# A nanobody against bacteriophage lambda head decoration protein D

This site asks a binder to cover small nonpolar side chains on a loop while accommodating the acids, arginine and backbone groups around them, all of which are costly to take out of water. The target is a bacteriophage lambda head decoration protein D from Hyphomicrobiales, possibly one domain of it.

Target sequence: MSEAKKVSRRKGDDYAHPVKAAVSIGGGRLVVIDGTGFAQEGHEAAGLTVAGLAHSSVDNSKGADGAKTVSTMRGKELYRFENDVADPVTRAHLNASCYIVDSETVSSSSNTSARSEAGIVRDLDDTGVWVEFN

Starting nanobody (VHH): QVQLQESGGGLVQAGGSLRLSCAASGNTSSIASTGWYRQAPGKEREFVAGIKDEKTVYADSVKGRFTISRDNAKNTVYLQMNSLKPEDTAVYYCAAYTYTDLEMYWGQGTQVTVSS

Folding the sequences together gives this model.
């Protein structure tokens, strides 16, 4: 019989991330983590993972890797993004993946795997694309 | 509920210019954005230029040479194509994304042929 283990836990909706050298992150913008583990704004690239939306602006434009941190929100809520003009998300894409174009825009197309997943499309309306992160 | 008709295609020498028009009819107030796409023989359709509200977006291959614009009074979107190259030869399609249907509507296409 195993010995009892003391449980450690915390809320899983907010995280702080070290920010990549020489970048800035605007408040409310999509934050991604690259293969080196540092945060920057969402952009078109393979191999990115979503950290969430920035709580506030962070200016690391003159700093080294990790000189600043950004706090992100990443809950079970839906987050609204602008729709890509070139490859818009349509109702045919409900419950399918959408892809990162930039820090405020998602697309229905991976652009031949040049884009990373943003999340799952859960709803669409005249204000934008509502995305669940995972 | 939206119909799109392209016009203005044709044959032009390299270095020349053409202006394409995309006239919209039907429920035109529902149009959120309008774009131009092109498809050359044996290739996939590719995005050329788009307009949403006052903002324009261009494919890298046409930046500086093509200009998209809109005349709301005529429900028409234009693509001004300057400094044309043989590589621009394709069927050009107009497409509109609508708020009401959250879908794309496509025109029938117009041929542009650029001779060297």
């Amino acid at each position: 019989m195993s010995e009892a283990k003391k449980v450690s836990r915390r809320k899983g909706d907010d995280y702080a991330h070290p920010v990549k050298a020489a970048v800035s992150i605007g408040g409310g913008r999509l934050v991604v983590i690259d293969g080196t583990g540092f945060a920057q704004e969402g952009h078109e690239a393979a191999g990115l993972t979503v950290a969430g939306l920035a709580h506030s602006s962070v200016d690391n434009s003159k700093g080294a890797d990790g000189a600043k941190t950004v706090s992100t929100m990443r809950g079970k809520e839906l987050y609204r993004f602008e729709n890509d003009v070139a490859d818009p998300v349509t109702r045919a894409h409900l419950n399918a993946s959408c892809y990162i174009v930039d820090s405020e825009t998602v697309s229905s197309s991976s652009n031949t795997s040049a884009r990373s997943e943003a999340g799952i499309v859960r709803d669409l309306d005249d204000t934008g694309v509502w995305v669940e992160f995972n | 509920q939206v119909q799109l008709q392209e016009s203005g295609g044709g044959l032009v020498q390299a270095g020349g210019s053409l202006r394409l028009s995309c006239a919209a009819s039907g429920n035109t107030s529902s149009i959120a954005s309008t774009g131009w796409y092109r498809q050359a023989p044996g290739k996939e359709r590719e995005f050329v230029a788009g307009i949403k509200d006052e903002k324009t977006v261009y494919a890298d291959s046409v930046k500086g040479r093509f200009t998209i614009s809109r005349d709301n009074a005529k429900n028409t979107v234009y693509l001004q194509m300057n400094s044309l190259k043989p590589e621009d030869t394709a069927v050009y399609y107009c497409a509109a994304y609508t708020y009401t249907d959250l879908e794309m509507y496509w025109g029938q296409g117009t041929q542009v042929t650029v001779s060297s």

All structures, and all judgments of whether a swap helps, hurts or preserves binding, are computed rather than measured. Numbering is sequential along each chain, not by an antibody scheme. Each mutant is made from and compared with the reference, the best design so far.

Initially, binder Tyr37, Phe47, Tyr97 and Met104 meet the target's Val85–Thr90 loop. Binder Lys52 pairs with target Glu82, while binder Tyr99 and Leu102 reach the patch around target Arg91, Leu124 and Asp126.

## CDR1 and the interface margins

Per the model, S29F probably leaves affinity about the same. Neither serine nor phenylalanine at this CDR1 position keeps contact with the target, and the starting design remains the reference.

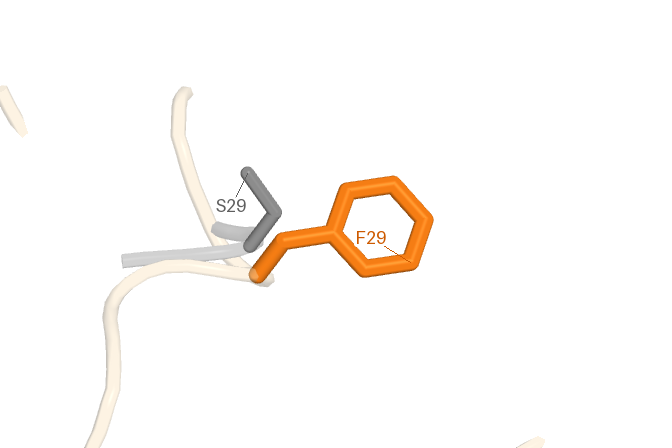
S29F, with the old side chain gray and the new one orange; target residues, blue in other close-ups, are too distant to be drawn. Only one of the repeated predictions is pictured each time, with dashes for its possible hydrogen bonds; the description keeps to bonds found in a majority of the models.

Computed against the reference, S33K/D101E is strongly negative for binding. Binder Ser33 in CDR1 and Asp101 in CDR3 only graze target Val85 and Arg91, respectively. Longer side chains may crowd these margins, but the mutant cannot be placed reliably on the target.

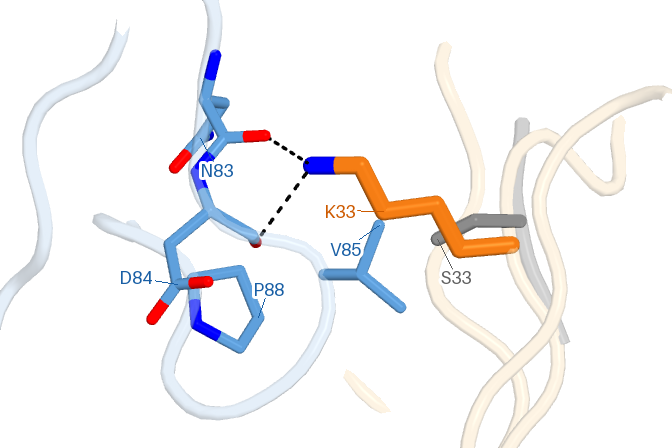
S33K beside target Asn83, Asp84, Val85 and Pro88.

For G50S/L102I, the predicted verdict is a severely impaired binder. Binder Gly50 in CDR2 lies beside target Val85, and Leu102 in CDR3 shares a backbone hydrogen bond with target Arg91. An added side chain or branching near the backbone could disturb the fit, though no dependable complex emerges to show which.

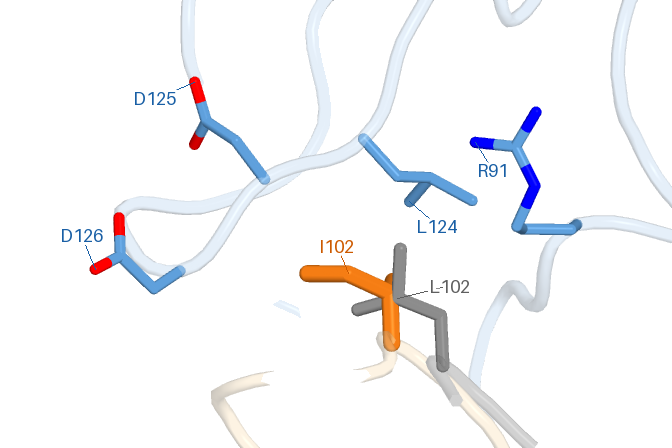
L102I with target Arg91, Leu124, Asp125 and Asp126.

## CDR3 and the target's central loop

Mutant Y99S/L102Y is predicted to be affinity-enhancing. Binder Tyr102 keeps leucine's backbone bond and its packing against target Arg91 and Leu124, then reaches further to touch Asp125 and hydrogen-bond to the Asp126 backbone. Binder Ser99 gives up tyrosine's contact with target Asp126, and binder Tyr37 loses its bond to target Val85. A ring with a polar tip plausibly suits this mixed patch, although the swaps are not tested separately. Both enter the reference.

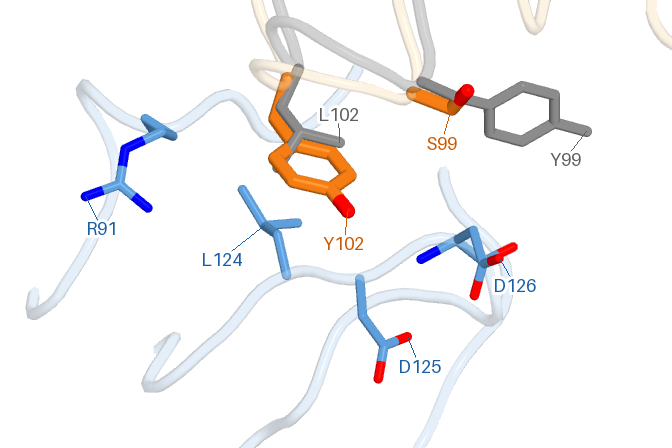
Y99S/L102Y with target Arg91, Leu124, Asp125 and Asp126.

Should G50N/Y97P be adopted, the target is expected to be held far more weakly. Binder Tyr97 in CDR3 rests against target Pro88 and Thr90 and hydrogen-bonds to Asn83 and the Val89 backbone. Proline offers neither the aromatic ring nor the hydroxyl, and binder Asn50 may crowd target Val85. The mutant's binding geometry is unresolved.

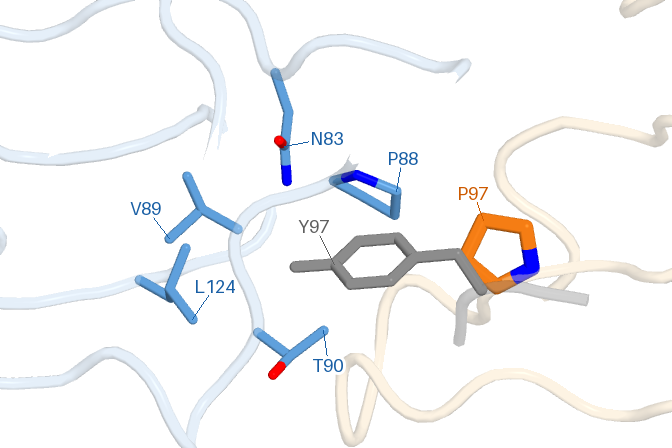
Y97P with target Asn83, Pro88, Val89 and Thr90.

Per the model, G50D/Y97F probably lowers affinity sharply. Phenylalanine keeps the ring but lacks tyrosine's hydrogen-bonding hydroxyl, while aspartate puts a charge near nonpolar target Val85. Either could explain why no trustworthy complex is found.

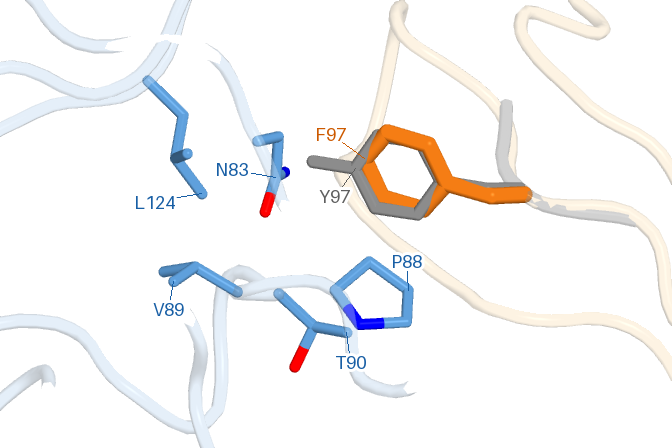
Y97F, laid onto the earlier design's pose, with target Asn83, Pro88, Val89 and Thr90.

## Around target Asp126

Computed against the reference, A32L is positive for binding. Alanine at this CDR1 position has no lasting target contact, whereas leucine brushes target Asp126. Binder Tyr102 gains a further hydrogen bond to that aspartate, and binder Tyr37 recovers its bond to the target Val85 backbone. The benefit may therefore be indirect, with leucine helping to seat its neighbours. Leu32 joins the reference.

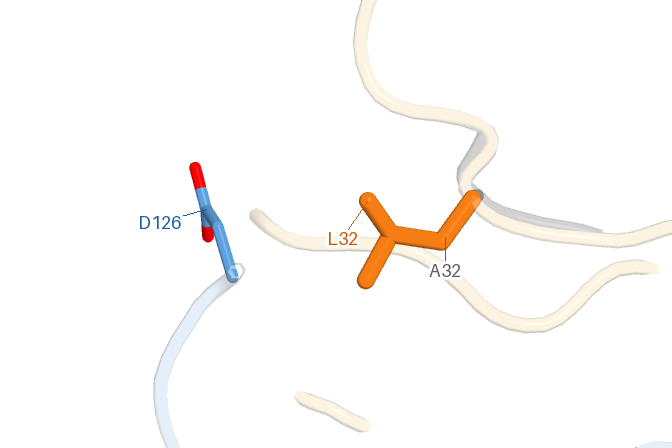
A32L beside target Asp126.

For Y102R, the predicted verdict is a much poorer binder. Arginine keeps the backbone bond to target Arg91 and the same packing partners, but trades tyrosine's hydrogen bonds to target Asp126 for a salt bridge. Opposite charges are no guarantee of a gain: arginine's flexibility, or its closeness to positive target Arg91, may outweigh the attraction.

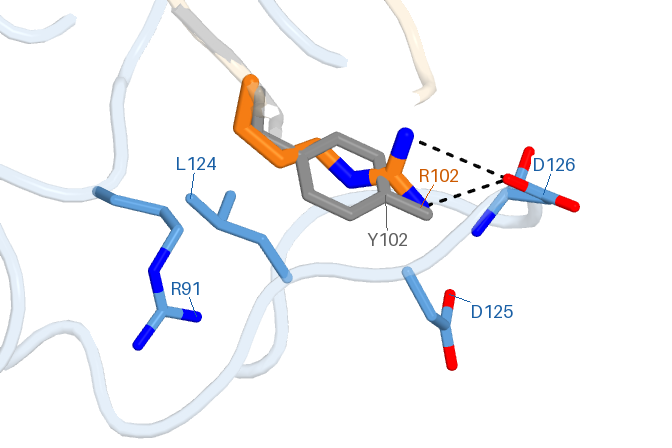
Y102R with target Arg91, Leu124, Asp125 and Asp126.

Mutant S99N/Y102R is modelled as strongly affinity-lowering. Binder Asn99, like serine, only skims target Asp126. Binder Arg102 again forms the salt bridge and now also bonds to the target Asp125 backbone, yet these contacts apparently cannot replace those of tyrosine.

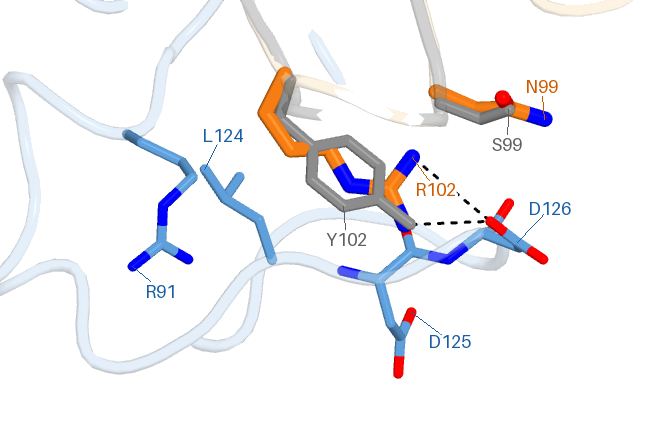
S99N/Y102R with target Arg91, Leu124, Asp125 and Asp126.

Should S99Y/Y102L be adopted, the predicted hold on the target becomes much weaker. Restoring these starting residues brings back packing between binder Tyr99 and target Asp126, but position 102 loses its contact with target Asp125 and its hydrogen bonds to Asp126. Tyrosine appears more useful at 102 than at 99.

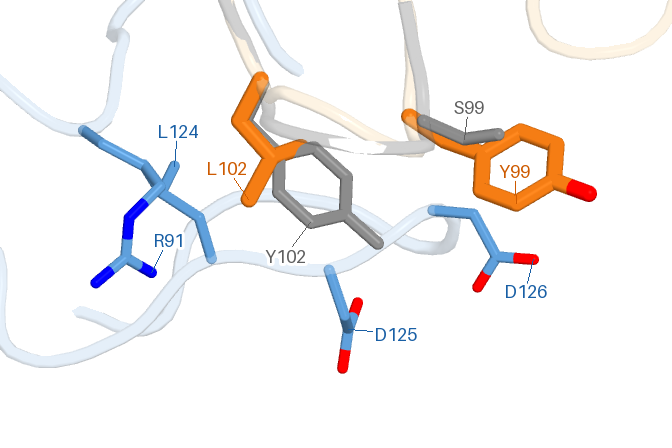
S99Y/Y102L with target Arg91, Leu124, Asp125 and Asp126.

Per the model, S33V/Y102R probably reduces affinity greatly. Valine adds bulk near target Val85, arginine replaces the ring beside target Asp126, and the mutant finds no convincing position. Since Y102R is already damaging alone, the effect of valine is unknown.

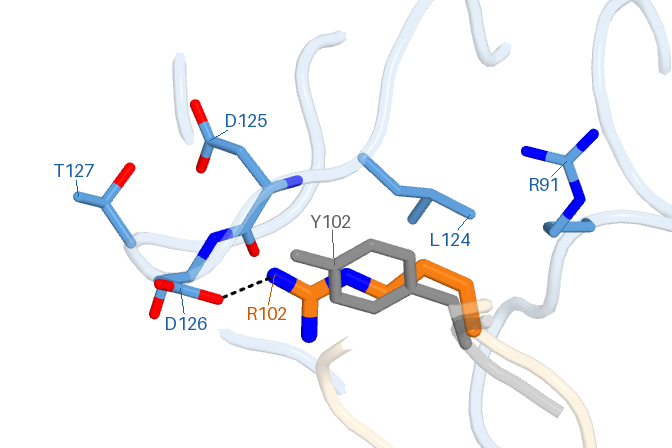
Y102R with target Arg91 and Leu124 through Thr127.

Computed against the reference, S99Y/D101E is negative for binding. Binder Tyr99 lies against target Asp126, and binder Glu101 remains as marginal to target Arg91 as aspartate is. Binder Tyr102, though unchanged, loses a hydrogen bond to Asp126. The tyrosines may compete for that aspartate, but a contribution from Glu101 cannot be excluded.

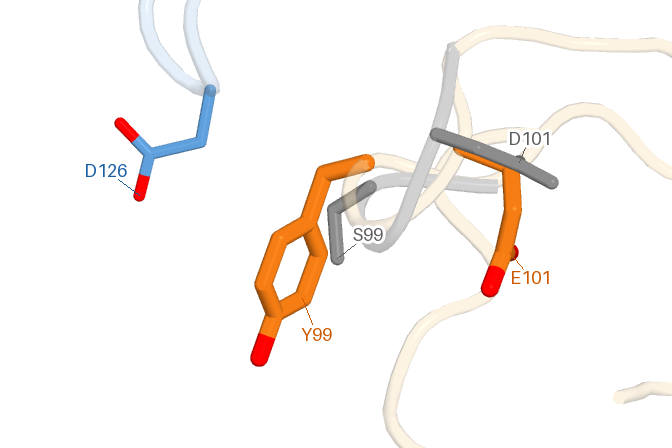
S99Y/D101E with target Asp126.

For Y97R/Y102H, the predicted verdict is a greatly weakened binder. The swaps remove both the tyrosine on the target's Pro88–Thr90 stretch and the one bonded to target Asp126. Flexible arginine and shorter histidine probably cannot reproduce those fits, although the mutant's own contacts are too uncertain to read.

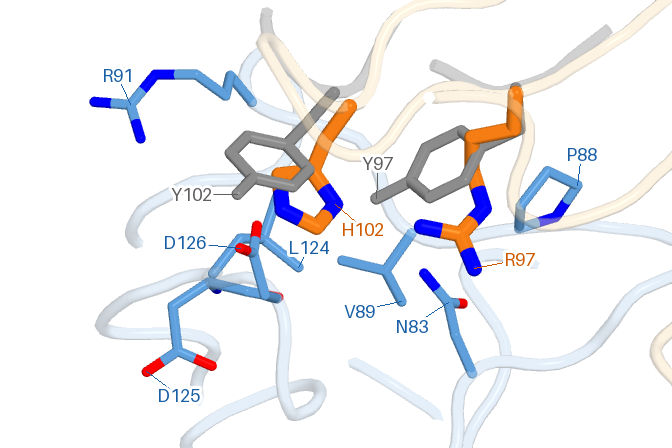
Y97R/Y102H with target Asn83, Pro88, Val89, Arg91 and Leu124 through Asp126.

## The Val85 flank and the CDR3 face

Mutant V57Y/T98V is modelled as affinity-enhancing. In CDR2, binder Val57 hardly reaches target Val85, whereas Tyr57 packs against it, plausibly shielding more nonpolar surface. Binder position 98 has no persistent target contact before or after, but valine could influence the shape of CDR3. Binder Leu32 also settles against target Asp126. The credit cannot be divided, and both swaps enter the reference.

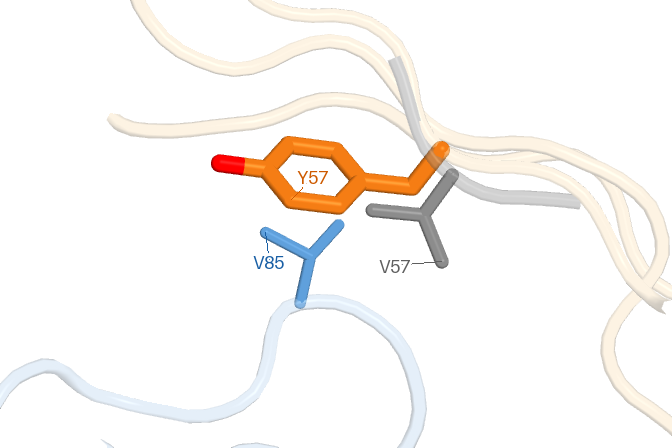
V57Y beside target Val85.

Should Y97K be adopted, the target is expected to be held far more loosely. Lysine puts a flexible, charged chain where binder Tyr97 covers target Pro88 and Thr90 and bonds to Asn83 and Val89, and no credible bound arrangement results. As a lone swap, it ties the loss directly to position 97.

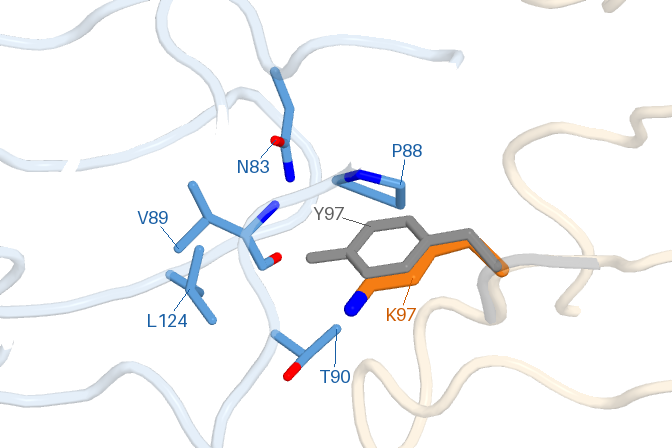
Y97K, laid onto the earlier design's pose, with target Asn83, Pro88, Val89 and Thr90.

Per the model, S99G/Y102W probably lowers affinity. Binder Trp102 keeps the backbone bond to target Arg91 and covers the patch, but makes no hydrogen bonds to target Asp126. Binder Gly99 and Leu32 lose their touch and packing, respectively, on that aspartate, and binder Lys52 loses its salt bridge to target Glu82. A larger ring or a looser loop may shift the whole interface, and the reference stands.

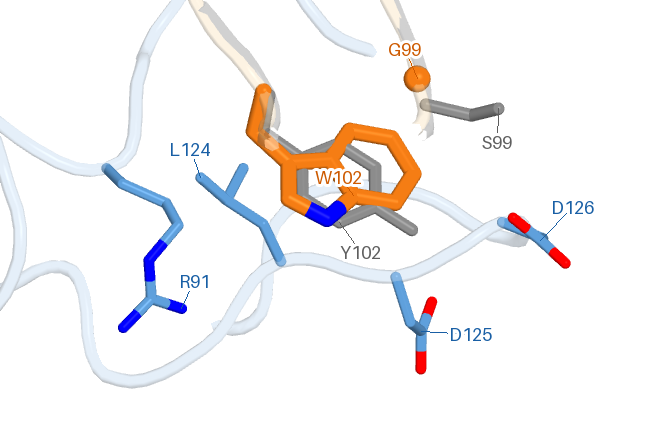
S99G/Y102W with target Arg91, Leu124, Asp125 and Asp126.

## The whole interface

The best design overall carries A32L/V57Y/T98V/Y99S/L102Y. It is predicted to bind far better than the start, with a confidently modelled interface.

Final sequence: QVQLQESGGGLVQAGGSLRLSCAASGNTSSILSTGWYRQAPGKEREFVAGIKDEKTYYADSVKGRFTISRDNAKNTVYLQMNSLKPEDTAVYYCAAYVSTDYEMYWGQGTQVTVSS

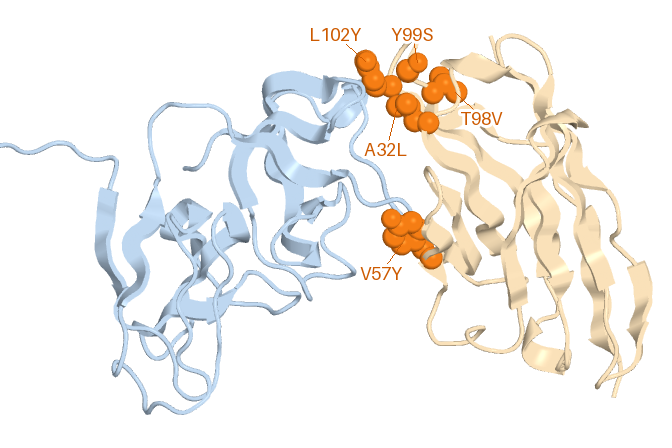
The final complex, with the target pale blue, the binder pale orange and side chains that differ from the start as orange spheres.

The predictions favor tyrosines at binder positions 97 and 102, where packing combines with hydrogen bonding, the first on the target's central loop and the second between target Arg91 and Asp126. Binder Tyr37, Phe47 and Tyr57 give aromatic cover to the target's Val85–Ala86 stretch, binder Lys52 pairs with target Glu82, and binder Met104 covers target Pro88. Of these supporting positions, only 57 is varied. The predictions also favor leucine at binder position 32, while Val98 and the small Ser99 arrive only in paired swaps.

They disfavor lysine at binder position 97 and arginine at 102, and every other mutant replacing either tyrosine also fares worse. Larger residues at binder positions 33, 50, 99 and 101 call for caution, though that evidence comes entirely from combined swaps.